# Antibody Fv design against arsenate reductase

Target, arsenate reductase from Neisseriales: MRVQYYHNPACSKSRQGLATLQARGIEVELVSYLQQPPSVEELDRLLQRLGMDDPRQLMRQQEAEFKELGLAEASLSRAHLLAAMVAHPRLIERPIVVCGEQALVARPSERLAPWLDALFGASAA

Starting Fv, with each chain numbered sequentially: VH: EVQLVESGGGLVQPGGSLRLSCAASGYTLSDYEMNWVRQAPGKGLEWVGMIFAGVDSTRYNQKFKDRFTISVDKSKNTLYLQMNSLRAEDTAVYYCARDDDDDYYDDSYYWGQGTLVTVSS VL: DIQMTQSPSSLSASVGDRVTITCRASKTIDIYLAWYQQKPGKAPKLLIYSSDRLASGVPSRFSGSGSGTDFTLTISSLQPEDFATYYCQQLGSEQFTFGQGTKVEIK

Backbone model:
């Protein structure tokens, strides 16, 4: 069992999700998205897996870049919004767990265990 | 409201042991990372370690790893720090903290008031 | 193990002054640094996280910058309530190391 995990080691929710995956013996491929941002194509697929029509749904809208770049403007294209996330990866909400065509933003952290149960079966009580 | 209350500090002789408690209220302690941080009189902050009790994941400052143990009693919603083989340099105020360091919510961090441990003959 | 060195250890400044405190990591910690304020007899209060993000309720006169090994906390116009000791903390490793602190005294 293997997942990709968009991880920020300074984020407690990201550390908590990683610990949960490791405790279940799930192999984790870490995605260091702040150092190596995903491509526009990868973000587009990620949004589809997350069921998010508007890229802003995956953005941390309290980041200074969101306001400074005017990303709330409705006239902005999908391509523009995706490019903004690549150029400013701090905009990307974390942590994100990806398994095949399924993905989850594990915020709050308690969302993760039920999601894993649905994918891999419940852990022993 | 979230509250963290440390207790169990006091005077102990070198070589002795002491268990500190941090009673958490207003939230489920095992849903969050919990930290111990200490401060010797007139000195700076020193991170002791943390636990995520949801999966019993711990990290320790290597300085303390052989002598200090962090644990949680989920039924009492209480965090513990077990300190063994105490030395004079362990004299400090010990704080427990819930610190959600990359979260922009209003309740992103909480610290207790601290409990004083004095290690002296 | 990552060592965090703050400069200066202490400083005196007047109300209205611009104050700059630096923190240097012995190894890169990317942007994974926080700043805390602590007043005498009180628990520390988070000011800045992820190098340059203001914590909730922190006045805009506080700002942070830096990445890699060199980080700065700036108070643009010092106020009487800013008399405190300031600490950086790195979160880029398995150890969440604090700097030794910088005491800011108001003249």
């Amino acid at each position: 069992m293997r997942v990709q995990y968009y991880h920020n080691p300074a984020c407690s929710k990201s550390r908590q999700g990683l610990a949960t995956l490791q405790a279940r013996g799930i192999e984790v491929e870490l995605v260091s998205y702040l150092q190596q941002p995903p491509s526009v194509e990868e973000l587009d697929r990620l949004l589809q897996r997350l069921g998010m029509d508007d890229p802003r749904q995956l953005m941390r809208q309290q980041e200074a870049e969101f306001k400074e770049l005017g990303l709330a403007e409705a006239s902005l294209s999908r391509a523009h919004l995706l490019a903004a996330m690549v150029a400013h990866p701090r905009l990307i909400e974390r942590p994100i767990v990806v398994c095949g065509e399924q993905a989850l933003v594990a915020r709050p952290s308690e969302r993760l265990a039920p999601w894993l149960d649905a994918l891999f079966g419940a852990s022993a009580a | 409201e979230v509250q963290l209350v440390e207790s169990g500090g006091g005077l102990v002789q070198p070589g002795g042991s002491l268990r500190l408690s941090c009673a958490a209220s207003g939230y489920t302690l095992s849903d969050y990372e919990m930290n111990w941080v200490r401060q010797a009189p007139g000195k700076g902050l020193e991170w002791v370690g943390m636990i995520f009790a949801g999966v019993d994941s711990t990290r320790y400052n290597q300085k303390f790893k052989d002598r200090f143990t962090i644990s949680v009693d989920k039924s009492k919603n209480t965090l513990y720090l077990q300190m063994n083989s105490l030395r004079a340099e362990d004299t400090a105020v010990y704080y427990c903290a819930r610190d959600d360091d990359d979260d922009y919510y209003d309740d992103s961090y909480y610290w207790g008031q601290g409990t004083l441990v004095t290690v002296s003959s | 193990d990552i060592q965090m060195t703050q400069s200066p250890s202490s400083l005196s400044a007047s109300v209205g002054d611009r104050v700059t405190i630096t923190c240097r990591a012995s190894k890169t910690i990317d942007i994974y640094l926080a700043w805390y304020q602590q007043k005498p007899g009180k628990a520390p209060k988070l000011l800045i996280y992820s190098s340059d993000r203001l914590a909730s309720g922190v006045p805009s006169r506080f700002s942070g910058s830096g990445s890699g090994t060199d980080f700065t906390l700036t108070i643009s116009s010092l106020q009487p309530e800013d008399f405190a000791t300031y600490y950086c903390q790195q979160l880029g490793s398995e150890q969440f190391t604090f700097g030794q602190g910088t005491k800011v005294e108001i003249k």

All structures here were computed, and every effect on binding comes from a calculated assessment of the interface rather than from an experiment.

## 1. Heavy F52R and light I31D

Heavy F52, in CDR-H2, rested against Q16 on a target helix, while light I31, in CDR-L1, grazed target L34 and R90. With both swapped, predicted binding was weaker, and the starting design remained the incumbent.

Heavy R52 hydrogen-bonded to Q16 and light D31 formed a salt bridge with R90, but heavy V55 lost target A19. The new polar contacts may not have repaid the cost of taking charged groups out of water.

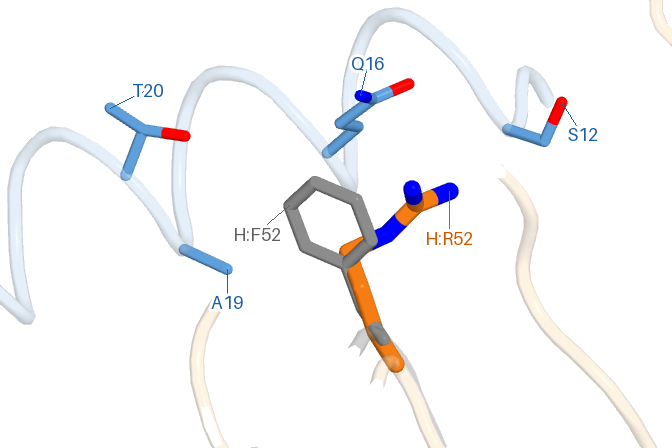
Heavy F52R near target S12, Q16, A19 and T20, with the old side chain gray, the new one orange and target residues blue. These views use one predicted model apiece and draw its polar contacts as dashes; the description keeps to bonds found in a majority of the models.

## 2. Heavy V55Q and light Y49W

Heavy V55, in CDR-H2, lay against the target helix at A19, T20 and A23. Light Y49, a framework residue, had no lasting target contact. This pair weakened predicted binding and was dropped.

Heavy Q55 hydrogen-bonded to T20 and the Q16 backbone but left both alanines, while light W49 still found no partner. Their methyl groups probably suited valine better than a polar amide.

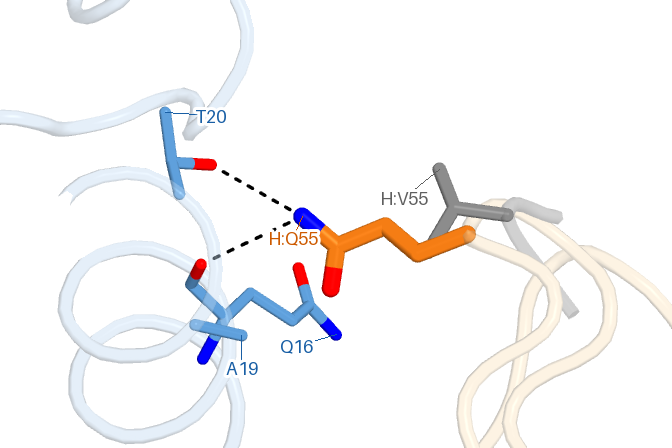
Heavy V55Q beside target Q16, A19 and T20, with the old binder overlaid on the new pose.

## 3. Heavy F52Y

This swap added a hydroxyl to the ring that leaned on target Q16. Predicted binding was stronger, and the variant became the incumbent.

Heavy Y52 touched the same residue and made no evident new hydrogen bond, so the contacts did not explain the gain. A ring with a polar tip may simply have suited these partly polar surroundings.

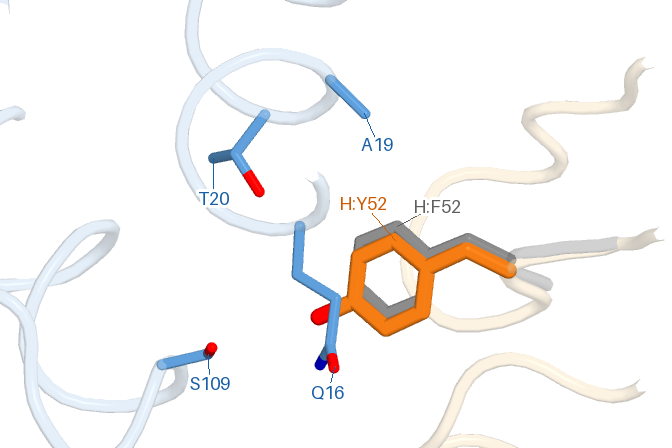
Heavy F52Y with target Q16, A19, T20 and S109.

## 4. Heavy Y52F and light Q95P

Heavy Y52, against target Q16, reverted to phenylalanine, and light Q95, a CDR-L3 residue with no regular target contact, became proline. The result was weaker predicted binding, so the incumbent stayed.

Heavy F52 still met Q16 and light P95 touched nothing consistently. Although CDR-H3 gained contacts, heavy D31 lost its backbone hydrogen bond to Q16 and heavy V55 lost target A23. The missing hydroxyl, a proline-constrained loop or both could have been responsible.

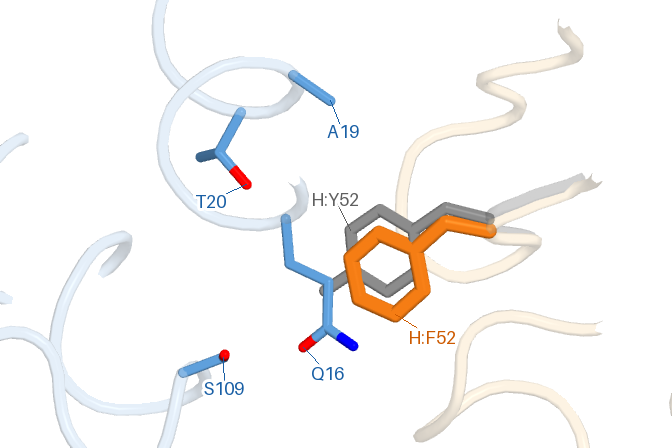
Heavy Y52F near target Q16, A19, T20 and S109.

## 5. Light F96P

The ring of light F96, in CDR-L3, sat against target R15. Replacing it with proline left predicted binding about the same, and the swap was not kept.

Light P96 did not reach R15, and light S50 and D52 lost their bonds to target R90. An aromatic ring can pair well with arginine, but this one appeared dispensable.

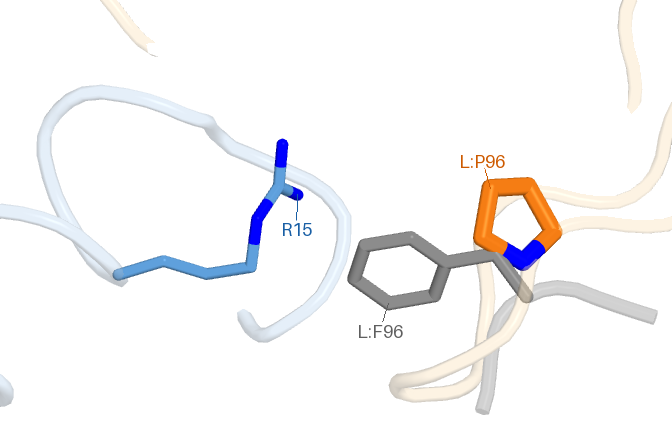
Light F96P beside target R15.

## 6. Heavy D99M and heavy Y104R

Both swaps fell in CDR-H3, where D99 formed a salt bridge with target R15 and Y104 lay against target loop residues R60 and Q62. Predicted binding weakened, and neither was carried forward.

Heavy M99 only brushed R15, heavy R104 only brushed R60, and the light chain's hydrogen bonds to target Q35 disappeared. Removing an acid and adding a base probably made a poor match for this arginine-rich surface.

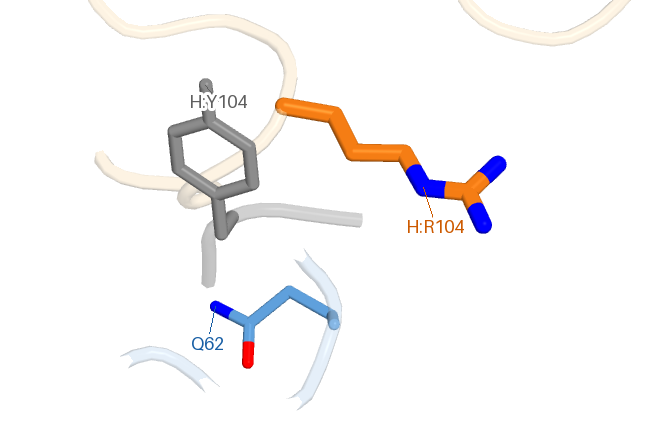
Heavy Y104R near target Q62, with the old binder superimposed on the new pose.

## 7. Heavy S57G and light F96Y

Heavy S57, in CDR-H2, skimmed target A19, and light F96 contacted target R15. Together the swaps made predicted binding far weaker, leaving the incumbent in place.

The variant could not be placed reliably on the target, so its contacts were unknown. Glycine may have loosened CDR-H2, or the added hydroxyl may have crowded the interface.

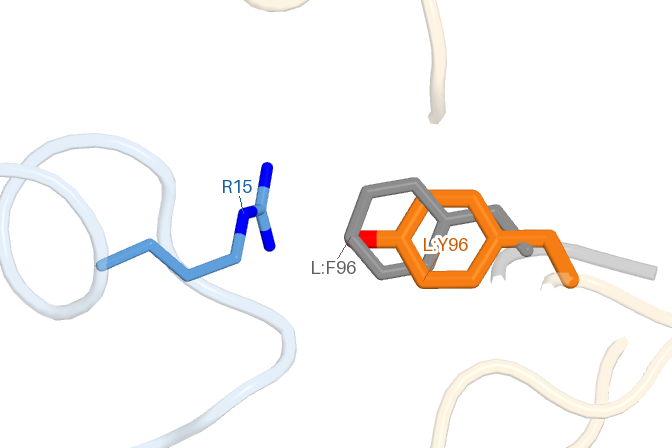
Light F96Y and target R15.

## 8. Heavy Y52D and light L91Y

Heavy Y52 covered target Q16, while light L91, in CDR-L3, touched A10 in a target loop. Predicted binding was much weaker for this variant, and it was set aside.

Again, no dependable model of the complex emerged. Trading a ring for a short acid could have cost packing, and tyrosine could have been too bulky beside A10, but the effects were not separable.

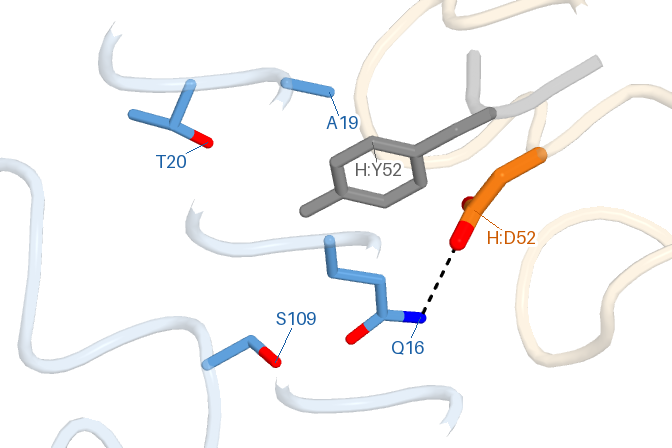
Heavy Y52D with target Q16, A19, T20 and S109.

## 9. Light Y32L and light S50N

Light Y32, in CDR-L1, spanned target P9, A10 and L34 and hydrogen-bonded to Q35. Light S50, in CDR-L2, made a backbone hydrogen bond to target R90. The incumbent stood, as these swaps gave weaker predicted binding.

Light N50 preserved the backbone bond, but light L32 reached only P9 and A10. The likelier cost was therefore the tyrosine, which could bridge both target loops and offer a hydrogen bond.

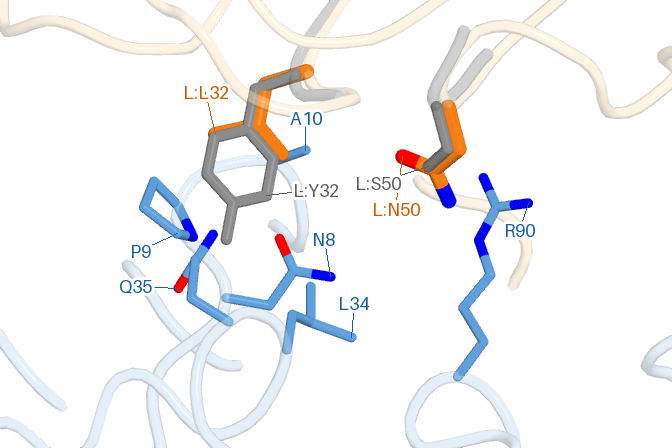
Light Y32L and S50N among target N8, P9, A10, L34, Q35 and R90.

## 10. Light D30L and light R53D

Light D30, in CDR-L1, hydrogen-bonded to target Q35. Light R53, in CDR-L2, formed salt bridges with target E63 and E65 while lying against the like-charged R90. Predicted binding was essentially unchanged, and the incumbent was retained.

Light L30 touched Q35 without a hydrogen bond. Light D53 bridged to R90 but now faced a like charge in E63. On this mixed patch, reversing the charge seemed to exchange one attraction and repulsion for another.

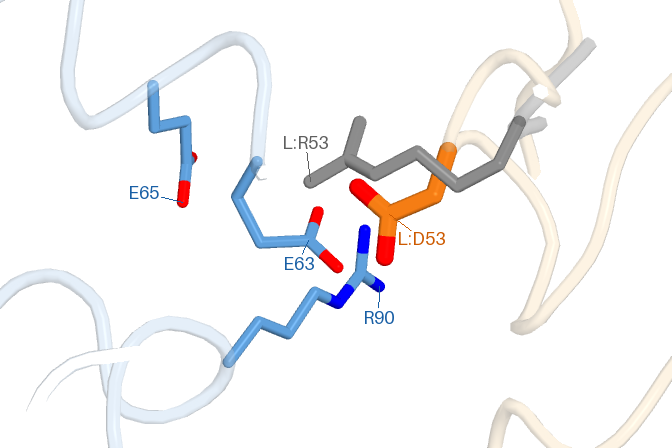
Light R53D with target E63, E65 and R90.

## 11. Heavy Y52F and light I31M

Heavy Y52, on target Q16, again became phenylalanine, this time alongside a swap of light I31, which touched target R90. There was no clear change in predicted binding, so neither was adopted.

Heavy F52 kept Q16, and light M31 contacted target L34 instead of R90. That nonpolar contact may have offset the loss of the hydroxyl, or tyrosine's advantage may have depended on context.

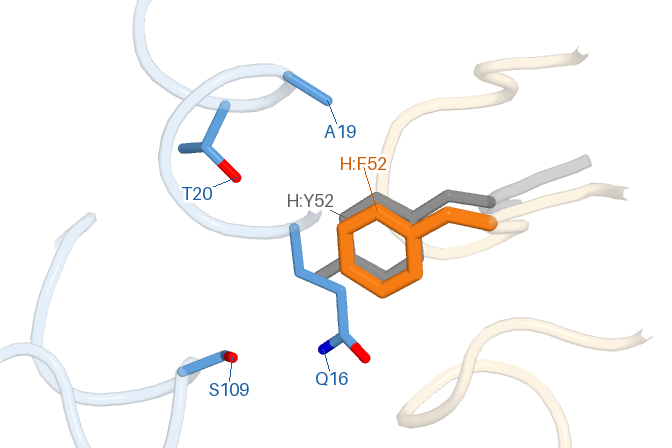
Heavy Y52F beside target Q16, A19, T20 and S109.

## 12. Heavy D31K and light D30S

Heavy D31, in CDR-H1, bonded to target Q16 through its backbone and sat near the like-charged target E110. Light D30 touched and hydrogen-bonded to target Q35. These swaps strengthened predicted binding, and both joined heavy F52Y in the new incumbent.

Heavy K31 and light S30 preserved those hydrogen bonds, and the repulsion with E110 was gone. Lysine formed no salt bridge, so relief of that repulsion was a plausible cause, though serine may also have contributed.

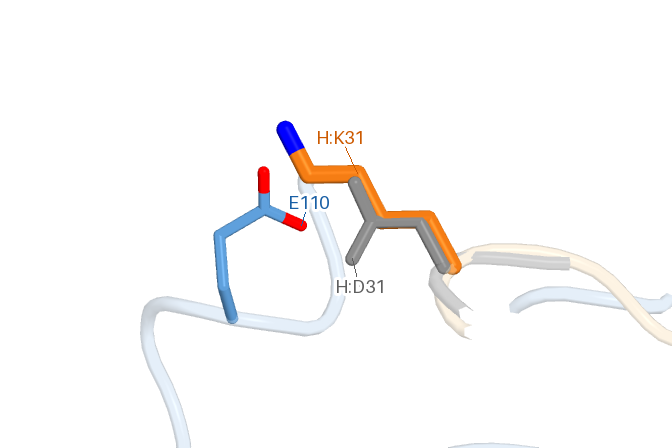
Heavy D31K near target E110.

## 13. Heavy Y52W and heavy V55P

Both original residues faced the same target helix, Y52 at Q16 and V55 at A19, T20 and A23. Swapping them left predicted binding far weaker, and the variant was discarded.

Heavy W52 kept Q16 and reached target S109, but heavy P55 had no persistent contact, and heavy E33 lost Q16. Proline, perhaps together with the larger ring, likely disturbed the fit of CDR-H2 along the helix.

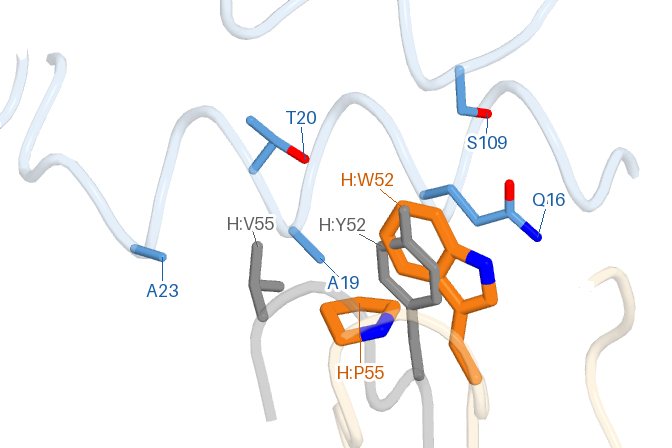
Heavy Y52W and V55P with target Q16, A19, T20, A23 and S109.

## 14. Light L91F and light F96E

In CDR-L3, L91 met target A10 and F96 met target R15. Weaker predicted binding followed these swaps, and the incumbent held.

Light F91 kept A10, while light E96 only grazed R15. Heavy D106 and D107 gained salt bridges to target R94 and R15, but heavy E33 and Y105 lost their packing with target Q16 and Q62. Since proline had been tolerated at light 96, the added charge or the bulk at light 91 seemed likelier causes than the missing ring.

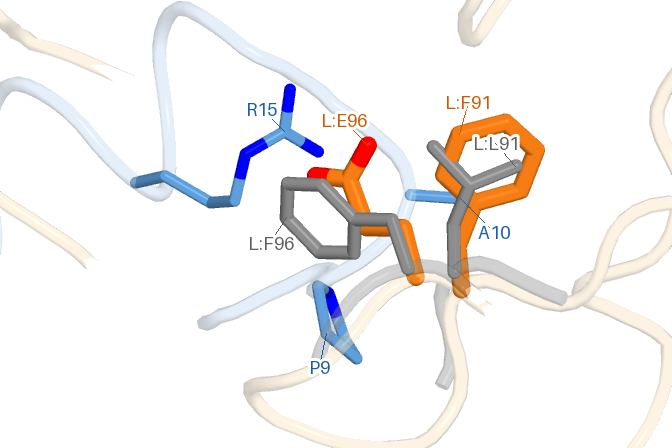
Light L91F and F96E near target P9, A10 and R15.

## 15. Heavy V55P and light Y32Q

Heavy V55 covered target A19, T20 and A23, and light Y32 engaged target P9, A10, L34 and Q35. Predicted binding became much weaker, so both swaps were left behind.

Heavy P55 held only A19. Light Q32 kept A10 and L34 and hydrogen-bonded to target N8, but gave up P9 and Q35. New hydrogen bonds from CDR-L3 to target H7 and A10 apparently could not make up for poorer packing by both chains.

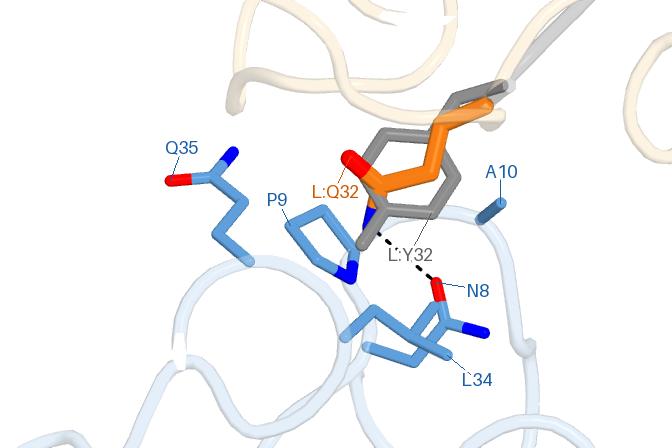
Light Y32Q among target N8, P9, A10, L34 and Q35.

## 16. Heavy V55T

This swap replaced a methyl with a hydroxyl in the valine facing target A19, T20 and A23. On its own it weakened predicted binding, and valine stayed.

Heavy T55 made only glancing contact with A19 and T20, and light S30 and Y32 lost their hydrogen bonds to target Q35. Because threonine and valine have nearly the same shape, the result pointed to a preference for a nonpolar side chain.

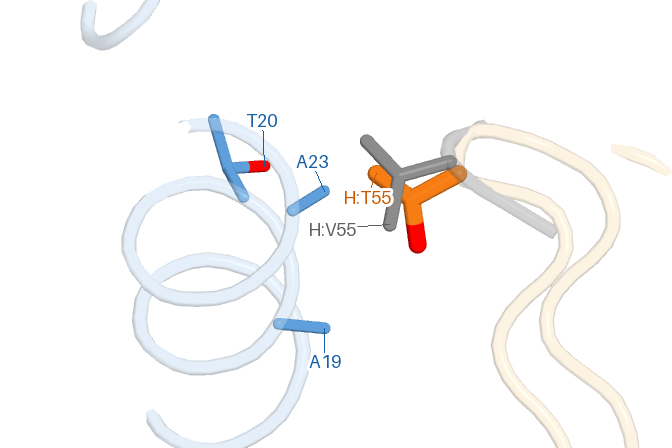
Heavy V55T against target A19, T20 and A23.

## 17. Heavy G54E and heavy D107G

Neither G54, in CDR-H2, nor D107, in CDR-H3, touched the target consistently. With both replaced, predicted binding was stronger, and this variant became the incumbent.

The new residues also stayed clear of the target. However, heavy D99 gained a hydrogen bond to target S12, and heavy D106 met target A10 and formed a salt bridge with R94, while heavy Y105 lost target Q62. Glycine may have let CDR-H3 settle differently, although neither swap was tested alone.

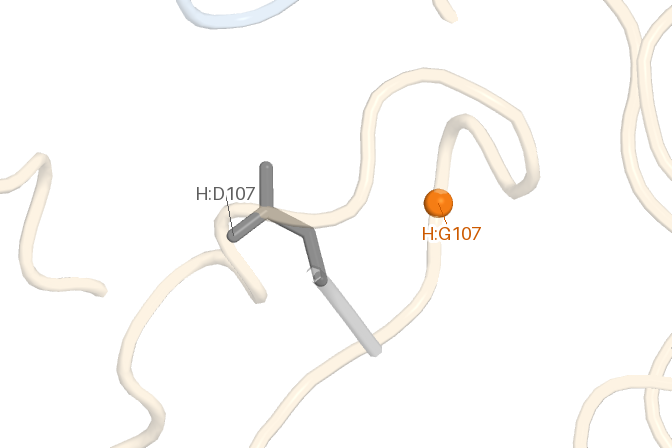
Heavy D107G, with the old binder overlaid on the new pose and no target residue near enough to draw.

## The final design

Variant 17 was the best overall, carrying heavy D31K, F52Y, G54E and D107G and light D30S. Its interface was modelled with confidence, and its predicted binding was far stronger than that of the starting design.

Final Fv: VH: EVQLVESGGGLVQPGGSLRLSCAASGYTLSKYEMNWVRQAPGKGLEWVGMIYAEVDSTRYNQKFKDRFTISVDKSKNTLYLQMNSLRAEDTAVYYCARDDDDDYYDGSYYWGQGTLVTVSS VL: DIQMTQSPSSLSASVGDRVTITCRASKTISIYLAWYQQKPGKAPKLLIYSSDRLASGVPSRFSGSGSGTDFTLTISSLQPEDFATYYCQQLGSEQFTFGQGTKVEIK

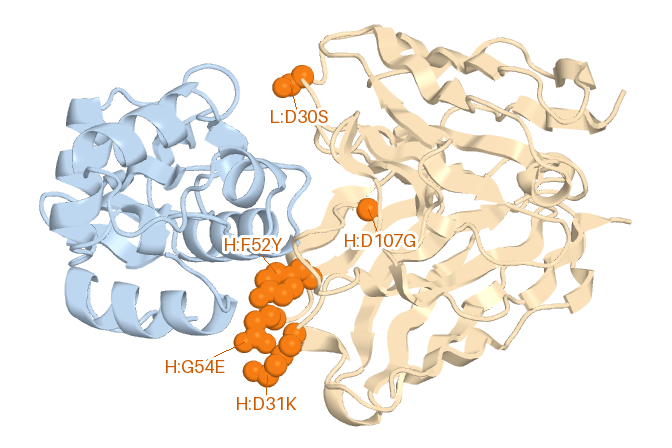
The whole final complex, with the target pale blue, the binder pale orange and side chains that differ from the start as orange spheres.

## What the target wants from a binder

Along the target helix from S12 to A23, the predictions favored an aromatic ring at heavy 52 against Q16, preferably tyrosine, and a small nonpolar side chain at heavy 55 against A19 and A23. Every variant that replaced that valine had weaker predicted binding.

On the target loops, they favored tyrosine at light 32 across P9, A10 and L34, leucine at light 91 beside A10, and tyrosine at heavy 104 against R60 and Q62, though those positions were only varied in paired swaps.

The best model placed acids beside the target's arginines: heavy E33 and D99 at R15, heavy D106 at R94 and light D52 at R90. Light 53 tolerated either charge in the variants tried, and light 96 could do without its ring.

The predictions argued against polar residues or proline at heavy 55 and, less firmly, against charge at heavy 52, larger rings at light 91 and an acid at heavy 31 near target E110. Extra hydrogen bonds and salt bridges did not improve predicted binding in variants that also gave up nonpolar packing, whereas swaps at loop positions with no direct contact proved worth exploring.